# Editing a minibinder against an Opitutae HPt domain-containing protein

The target, an HPt domain-containing protein from Opitutae: MSSLDIEHVETVVESQVKELLDQPGGEATLYHRLHGIFISEGPDLIGELRRLLPEGERSEIHDMFHNIKGSSAAMGAKRINELAAYAVQVCREDGDLEQLTELPDRIEAEYSQYDSETQRFL

The starting design, a 93-residue minibinder: MKEVIKDLEEFAEYLKKKPSKRAKQAAELLKDIIEDAKKRGIKESHLLYAAAILAQFGNGSLGKEEIKKKLEYIKSFSSEKTKKRIDEILKNL

Predicted structure:
């Protein structure tokens, strides 16, 4: 099974989200505050990835995916996390960056799916 | 940023009052990261993601491999002081 085959992977790690729901964040939960930031940053990160992938430096591309990997891990966004982890591995192992060309579109779609599936927690 | 820092200082005090060792470690690390943000200008989103990770760590629900992965992410934008505290936590897992 390919590392890009995420159809069997949950979109949201509910137990991780619930831990953030139990934490204060003013009048809302910490999750509520972070959700807004996470979703609003997605389009900017994807836009930058689209700019970098054709001719950008491998280290810049690595750093972008590493940031996506970390933020998705924090938010329980499992599919995004796995796509980003694959990309980080390709960058670190001097893999062919052509393997990453579809990831901006795939990750963008998964941000939308995560947003949809997490509305019930807001 | 001022509102985020205020909220996270209150969260650190909340964690400090919990009886668990991991909650107290999370509180101290969160205070270190808040200090980093005040002195070095850490991006607001990174500060909030660090807080989310520390909430999970403080609740004791993470296994050793997940702790390592998530705390290494925090190290990537932390001061040397904060990196050393993270290393001490990882050494004693």
């Amino acid at each position: 099974m390919s590392s890009l085959d995420i159809e069997h992977v949950e979109t949201v790690v509910e137990s991780q989200v619930k831990e953030l729901l139990d934490q204060p964040g003013g009048e809302a939960t910490l999750y509520h505050r972070l959700h807004g930031i996470f979703i609003s940053e997605g389009p900017d990160l994807i836009g930058e990835l689209r700019r970098l992938l054709p001719e950008g430096e491998r280290s810049e591309i690595h750093d972008m995916f590493h940031n996506i990997k970390g933020s998705s891990a924090a938010m329980g966004a499992k599919r995004i996390n796995e796509l980003a982890a694959y990309a980080v591995q390709v960058c670190r192992e001097d893999g062919d960056l052509e393997q990453l060309t579809e990831l901006p579109d795939r990750i963008e779609a998964e941000y939308s799916q995560y947003d949809s599936e997490t509305q019930r927690f807001l | 940023m001022k509102e985020v820092i205020k909220d996270l200082e209150e969260f650190a005090e909340y964690l400090k009052k919990k009886p668990s060792k991991r909650a107290k470690q999370a509180a101290e690390l969160l205070k270190d990261i808040i200090e980093d943000a005040k002195k070095r200008g850490i991006k607001e989103s990174h500060l909030l993601y660090a807080a989310a990770i520390l909430a999970q760590f403080g609740n004791g629900s993470l296994g050793k491999e997940e702790i390592k992965k998530k705390l290494e992410y925090i190290k990537s934008f932390s001061s040397e002081k904060t990196k050393k505290r993270i290393d001490e936590i990882l050494k004693n897992l």

The site is mostly helical. The binder's third helix lies against a nonpolar patch that includes target L20, L34, I37, F38, A74 and M75, bordered by charged E19, R33 and E41. Its first helix reaches target Q23 and R33, and its fourth meets target G70 and A73.

Every structure and binding outcome here is a computational prediction, not a measurement.

## Variant 1

Problem: Binder A52 rests against target L20, while binder N59 grazes target E19 and Q23, and binder S61 hydrogen-bonds to that glutamate. What do A52M, N59E and S61G do together?

Solution: The modelled interaction gets weaker, with no reliable pose. Crowding at 52, repulsion from target E19 or the missing serine hydroxyl could each contribute.

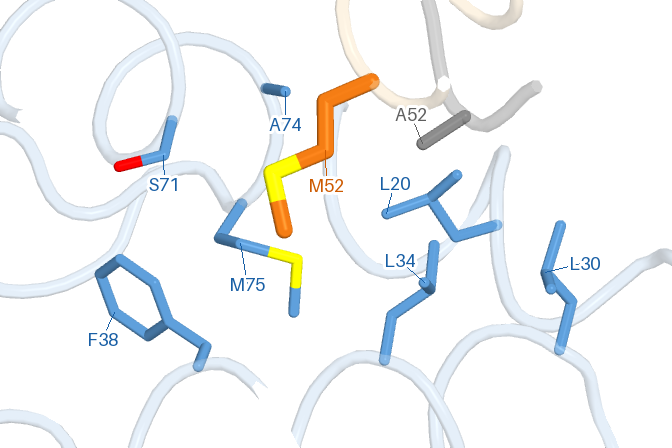
A52M, old side chain gray and new orange, with target residues including L20, L34 and M75 in blue. In every panel, a dashed line is a polar contact in that particular model; the text goes by what most predictions agree on, which may be fewer bonds.

## Variant 2

Problem: Binder L48, in the third helix, packs against target R33, L34 and I37. How does L48K fare?

Solution: It comes out behind in the prediction and cannot be placed with confidence. Lysine probably suits neither the nonpolar neighbors nor the positive target R33.

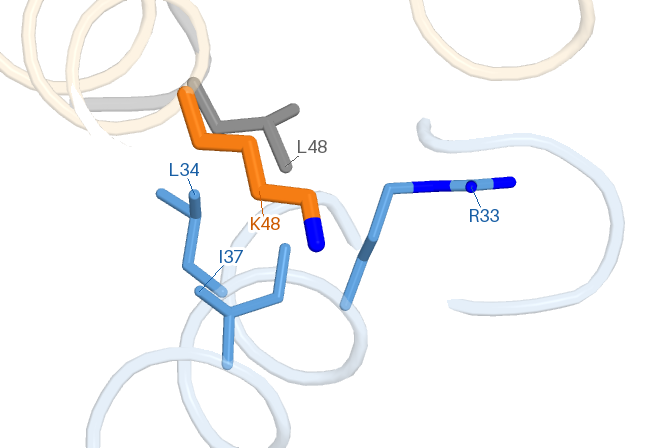
L48K laid onto the earlier pose, beside target R33, L34 and I37.

## Variant 3

Problem: Binder loop residue K43 just brushes target E41. Does K43R matter?

Solution: The prediction is about level, with an uncertain pose, and the edit is not kept. Exchanging positive side chains at the rim plausibly changes little.

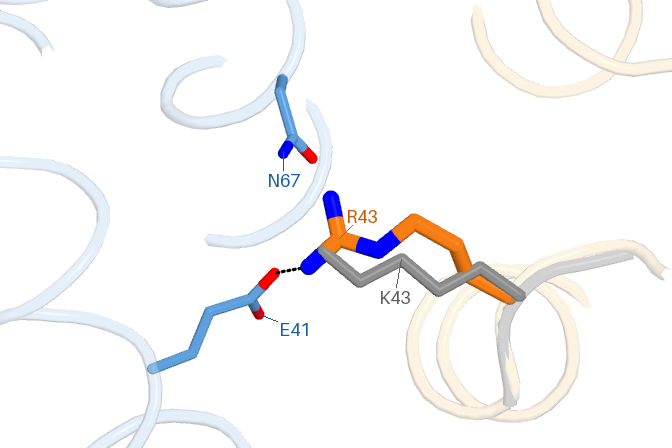
K43R with target E41 and N67.

## Variant 4

Problem: Binder A52 touches target L20. In the binder's fourth helix, Y73 lies on target G70 and S76 skims target H66. What follows from A52Y, Y73Q and S76L?

Solution: This variant is less likely to bind, by the model, and has no settled pose. Tyrosine may be too bulky at 52, but the edits cannot be separated.

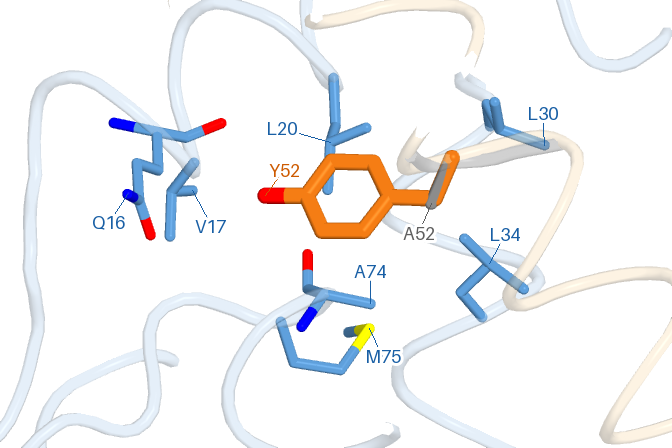
A52Y laid onto the earlier pose, among target residues including L20, L34 and A74.

## Variant 5

Problem: What does A52I alone do, replacing the binder alanine beside target L20?

Solution: The edit is computed to be unfavorable. Its contacts are uncertain, but the space probably fits a methyl group better than a branched side chain.

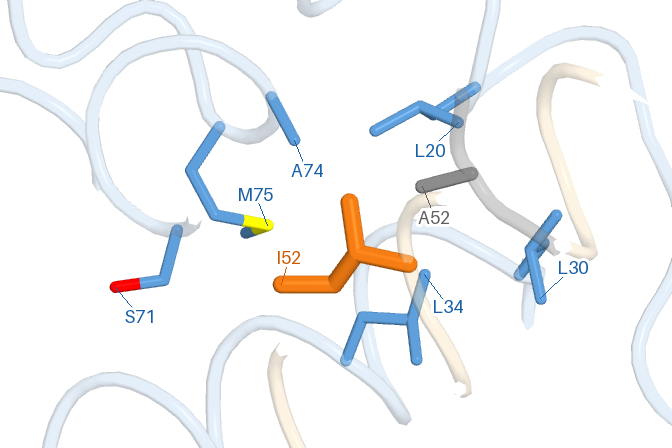
A52I near target L20, L34, A74 and M75.

## Variant 6

Problem: Binder Y73 covers target G70. What happens with Y73I?

Solution: The modelled interaction weakens, and no dependable pose emerges. Glycine leaves an open patch on a helix, which a flat ring may cover better than isoleucine.

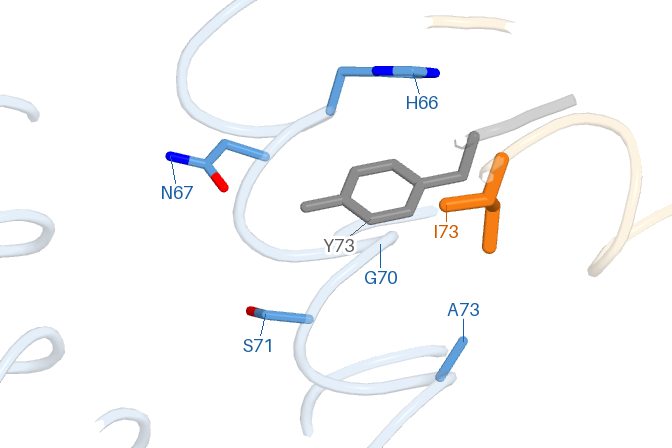
Y73I near target H66, G70 and A73.

## Variant 7

Problem: Binder V4, in the first helix, only just reaches target R33. What does V4I change?

Solution: The prediction hardly moves, and valine stays. The pose is unsure, but one extra carbon probably matters little at so marginal a contact.

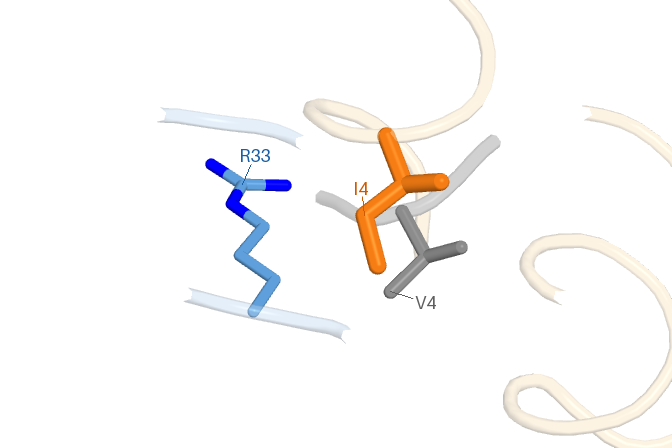
V4I with target R33.

## Variant 8

Problem: Binder Y49, in the third helix, sits against target L34, F38, S71, A74 and M75. How does Y49K compare?

Solution: It falls behind the running best in the prediction, without a trustworthy pose. Burying a charge among mostly nonpolar residues is a likely cost.

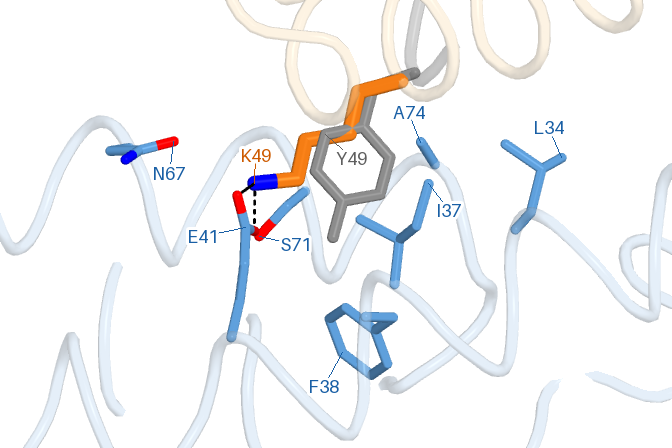
Y49K near target L34, F38, S71 and A74.

## Variant 9

Problem: One helical turn along, binder I53 contacts target A74. What is the effect of I53K?

Solution: By the model, binding becomes less likely, and the placement is unresolved. The target alanine presumably offers nothing to offset lysine's charge.

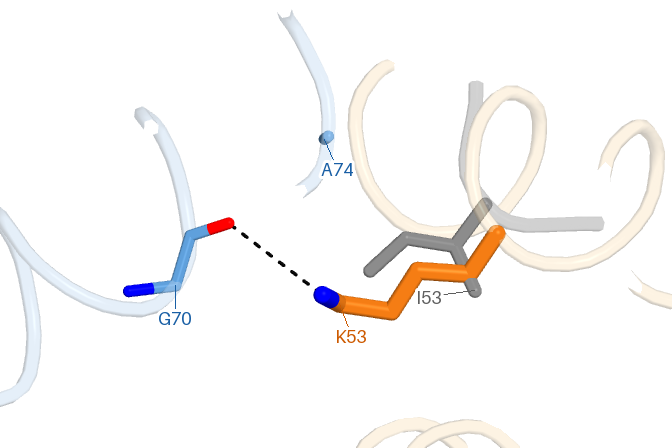
I53K with target G70 and A74.

## Variant 10

Problem: Binder A52 and Y73 touch target L20 and G70 respectively, while binder K69 has no steady partner. What about A52L, K69Q and Y73S?

Solution: The combination is computed to be unfavorable and yields no firm pose. This fits the earlier losses from enlarging 52 or removing the ring at 73, though no edit is isolated.

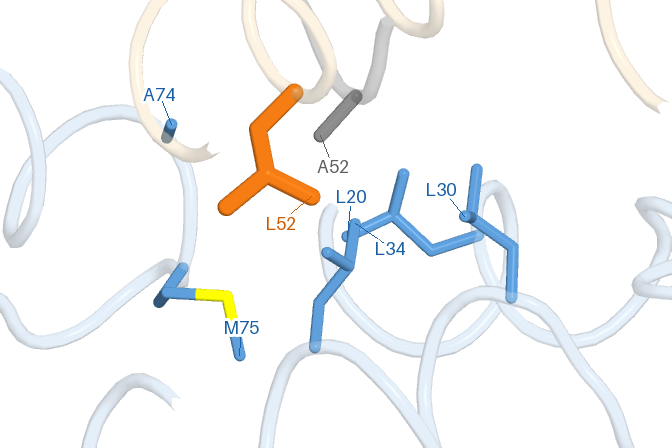
A52L near target L20, L30, L34 and M75.

## Variant 11

Problem: How does I53L affect the binder, whose isoleucine meets target A74?

Solution: It roughly ties in the prediction and is not carried forward. Its contacts are unclear, but staying nonpolar may be why leucine is tolerated where lysine is not.

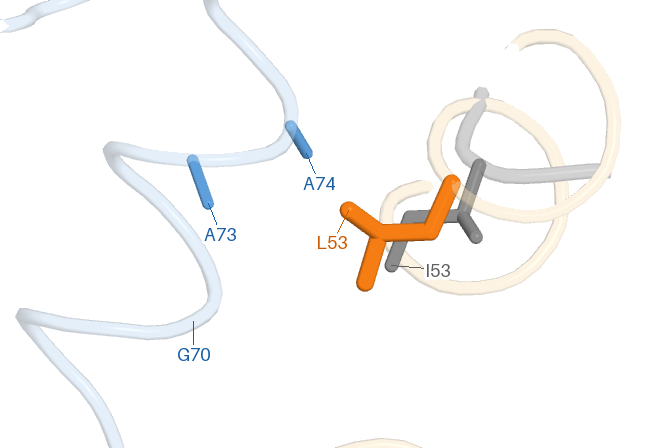
I53L with target G70, A73 and A74.

## Variant 12

Problem: The running best is still the starting design, with its Y49 against target L34, F38, S71, A74 and M75. What does Y49Q do?

Solution: The modelled interaction gets far stronger, making this the running best. Binder Q49 hydrogen-bonds to target S71 and to both backbone and side chain of target N67, and packs against target G70 and S71.

The pose also shifts. Binder V4 gains target I37, and binder D7 gains target G25 and G26. Binder S45 loses its hydrogen bond to target E41, and binder L48 and I53 leave target R33 and A74 respectively. A neutral amide can both donate and accept hydrogen bonds, unlike lysine's charged tip, and removing the ring probably lets the helix settle differently.

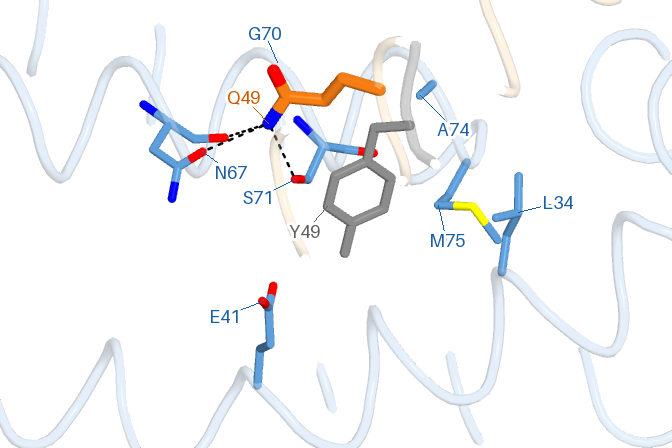
Y49Q near target N67, G70 and S71.

## Variant 13

Problem: Binder V4 now touches target R33 and I37, binder L48 nestles among target L34, I37, F38, S71 and M75, and binder Y73 meets target H66. What comes of V4I, L48F and Y73E?

Solution: The variant comes out far behind in the prediction, with no credible pose. Phenylalanine may overfill the leucine's pocket, or losing the ring at 73 may matter.

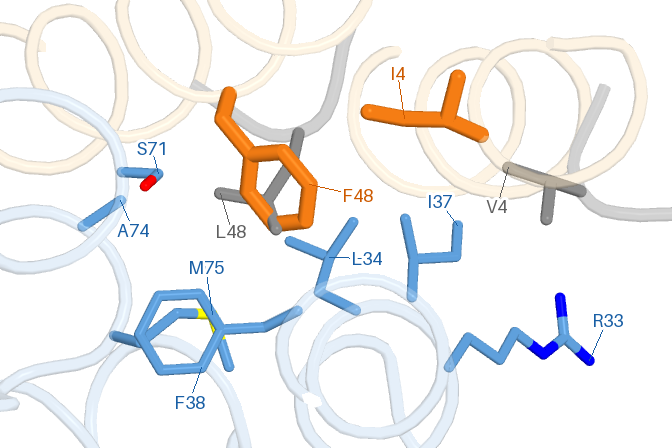
L48F and V4I near target R33, L34, I37, F38 and M75.

## Variant 14

Problem: Binder F11, in the first helix, leans on target Q23, P24 and L30. How does F11L fare?

Solution: It is far less likely to bind, by the model. Binder L11 retains only target P24, suggesting that the smaller side chain cannot span the patch in this design.

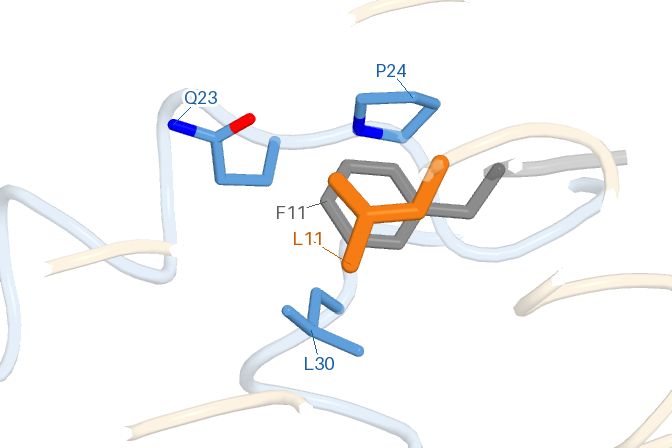
F11L with target Q23, P24 and L30.

## Variant 15

Problem: Binder Q56, in the third helix, hydrogen-bonds to target Q16 and E19. What happens with Q56R?

Solution: It comes out ahead in the prediction and joins Y49Q in the running best. The arginine forms a salt bridge with target E19, packs against target E19 and L20, and hydrogen-bonds to the backbones of target Q16 and A74. Its charge and longer reach likely help it link two target helices.

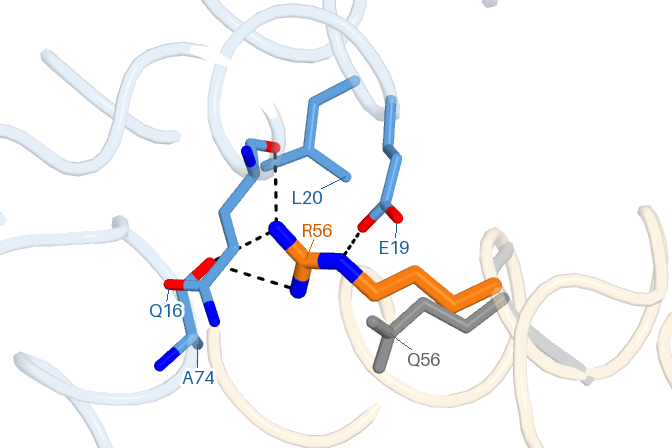
Q56R with target Q16, E19, L20 and A74.

## Variant 16

Problem: Binder Q49 hydrogen-bonds to target N67 and S71 and lies over target G70. What does Q49L do?

Solution: The modelled interaction gets much weaker, and the pose becomes uncertain. Leucine is similar in size but its side chain cannot hydrogen-bond, suggesting that glutamine offers more than just being smaller than tyrosine.

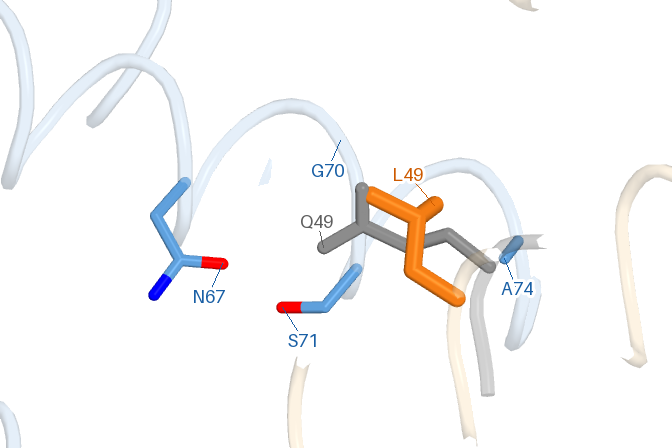
Q49L with target N67, G70, S71 and A74.

## Variant 17

Problem: In the binder's first helix, V4 touches target I37, E10 grazes target G26, and F11 covers target Q23, P24 and L30. How do V4L, E10I and F11L fare together?

Solution: The set is computed to be favorable, and all three enter the running best. Binder L4 contacts target R33 and I37, binder I10 meets target P24, and binder L11 reaches target P24 and L30. Elsewhere, binder E44 gains target I37, while binder N59 hydrogen-bonds to the backbone of target E19 and binder S61 packs against that residue.

F11L alone was strongly unfavorable in the prediction, so its new nonpolar neighbors may compensate for the lost ring. The background now also includes Q56R, and no single edit can take the credit.

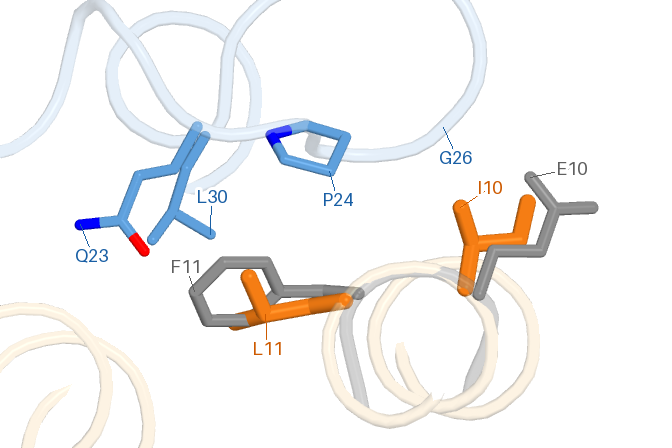
F11L and E10I with target Q23, P24, G26 and L30.

## Variant 18

Problem: Binder loop residue S78 has no lasting contact with the target. Does S78V matter?

Solution: The prediction stays about even, and serine is retained. Valine finds no steady partner either, and binder E44 loses its contact with target I37 at little apparent cost.

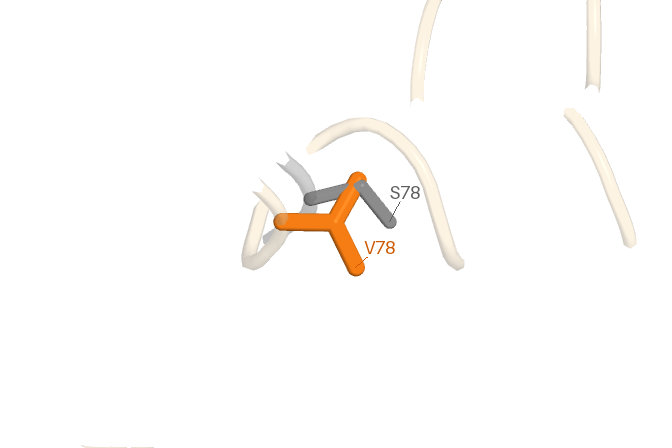
S78V, with no target residue close enough to draw.

## Variant 19

Problem: Binder E28, in the second helix, makes no consistent target contact. What does the charge reversal E28K do?

Solution: Predicted binding is essentially unchanged, and the running best stands. Lysine also stays clear of the target, which probably explains the tie.

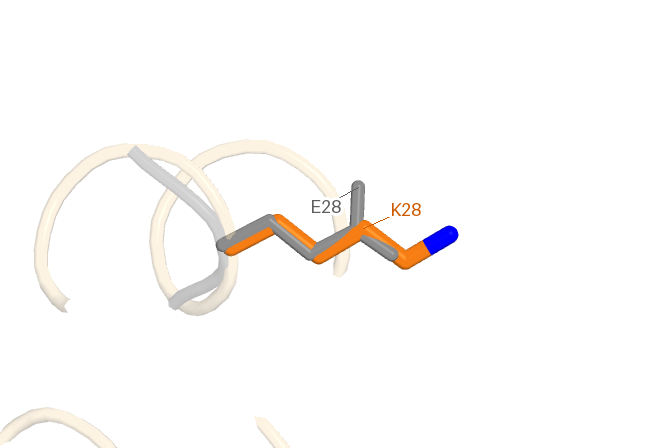
E28K, with no target residue near enough to show.

## The overall best design

The best design comes from variant 17 and carries V4L, E10I, F11L, Y49Q and Q56R. It comes out far ahead of the start in the prediction, with a confidently modelled interface.

Its sequence: MKELIKDLEILAEYLKKKPSKRAKQAAELLKDIIEDAKKRGIKESHLLQAAAILARFGNGSLGKEEIKKKLEYIKSFSSEKTKKRIDEILKNL

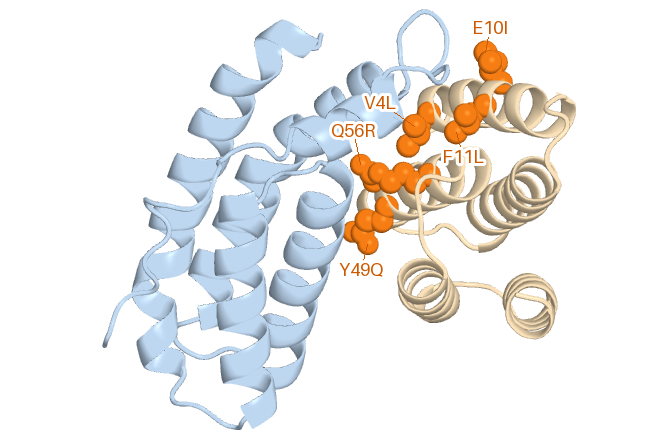
The final complex, target pale blue and binder pale orange, with side chains that differ from the start as orange spheres.

## What this target wants from a binder

The predictions favor an interface carried by the binder's third helix. Leucine at 48 fills the nonpolar pocket around target L34, F38 and M75. Glutamine at 49 hydrogen-bonds to target N67 and S71, a small alanine at 52 fits against target L20 and A74, and arginine at 56 pairs with target E19.

On the flanks, they favor aliphatic side chains at binder 4, 10 and 11 as a set, covering target R33, I37, P24 and L30. Tyrosine stays at binder 73, beside target H66.

The predictions argue against lysine at binder 48, 49 or 53, tyrosine or leucine at 49, and shrinking F11 on its own. They also disfavor enlarging 52 or removing the ring at 73, although single edits tested those positions only before the pose shifted. Phenylalanine at 48 is suspect, but was tried only alongside other edits.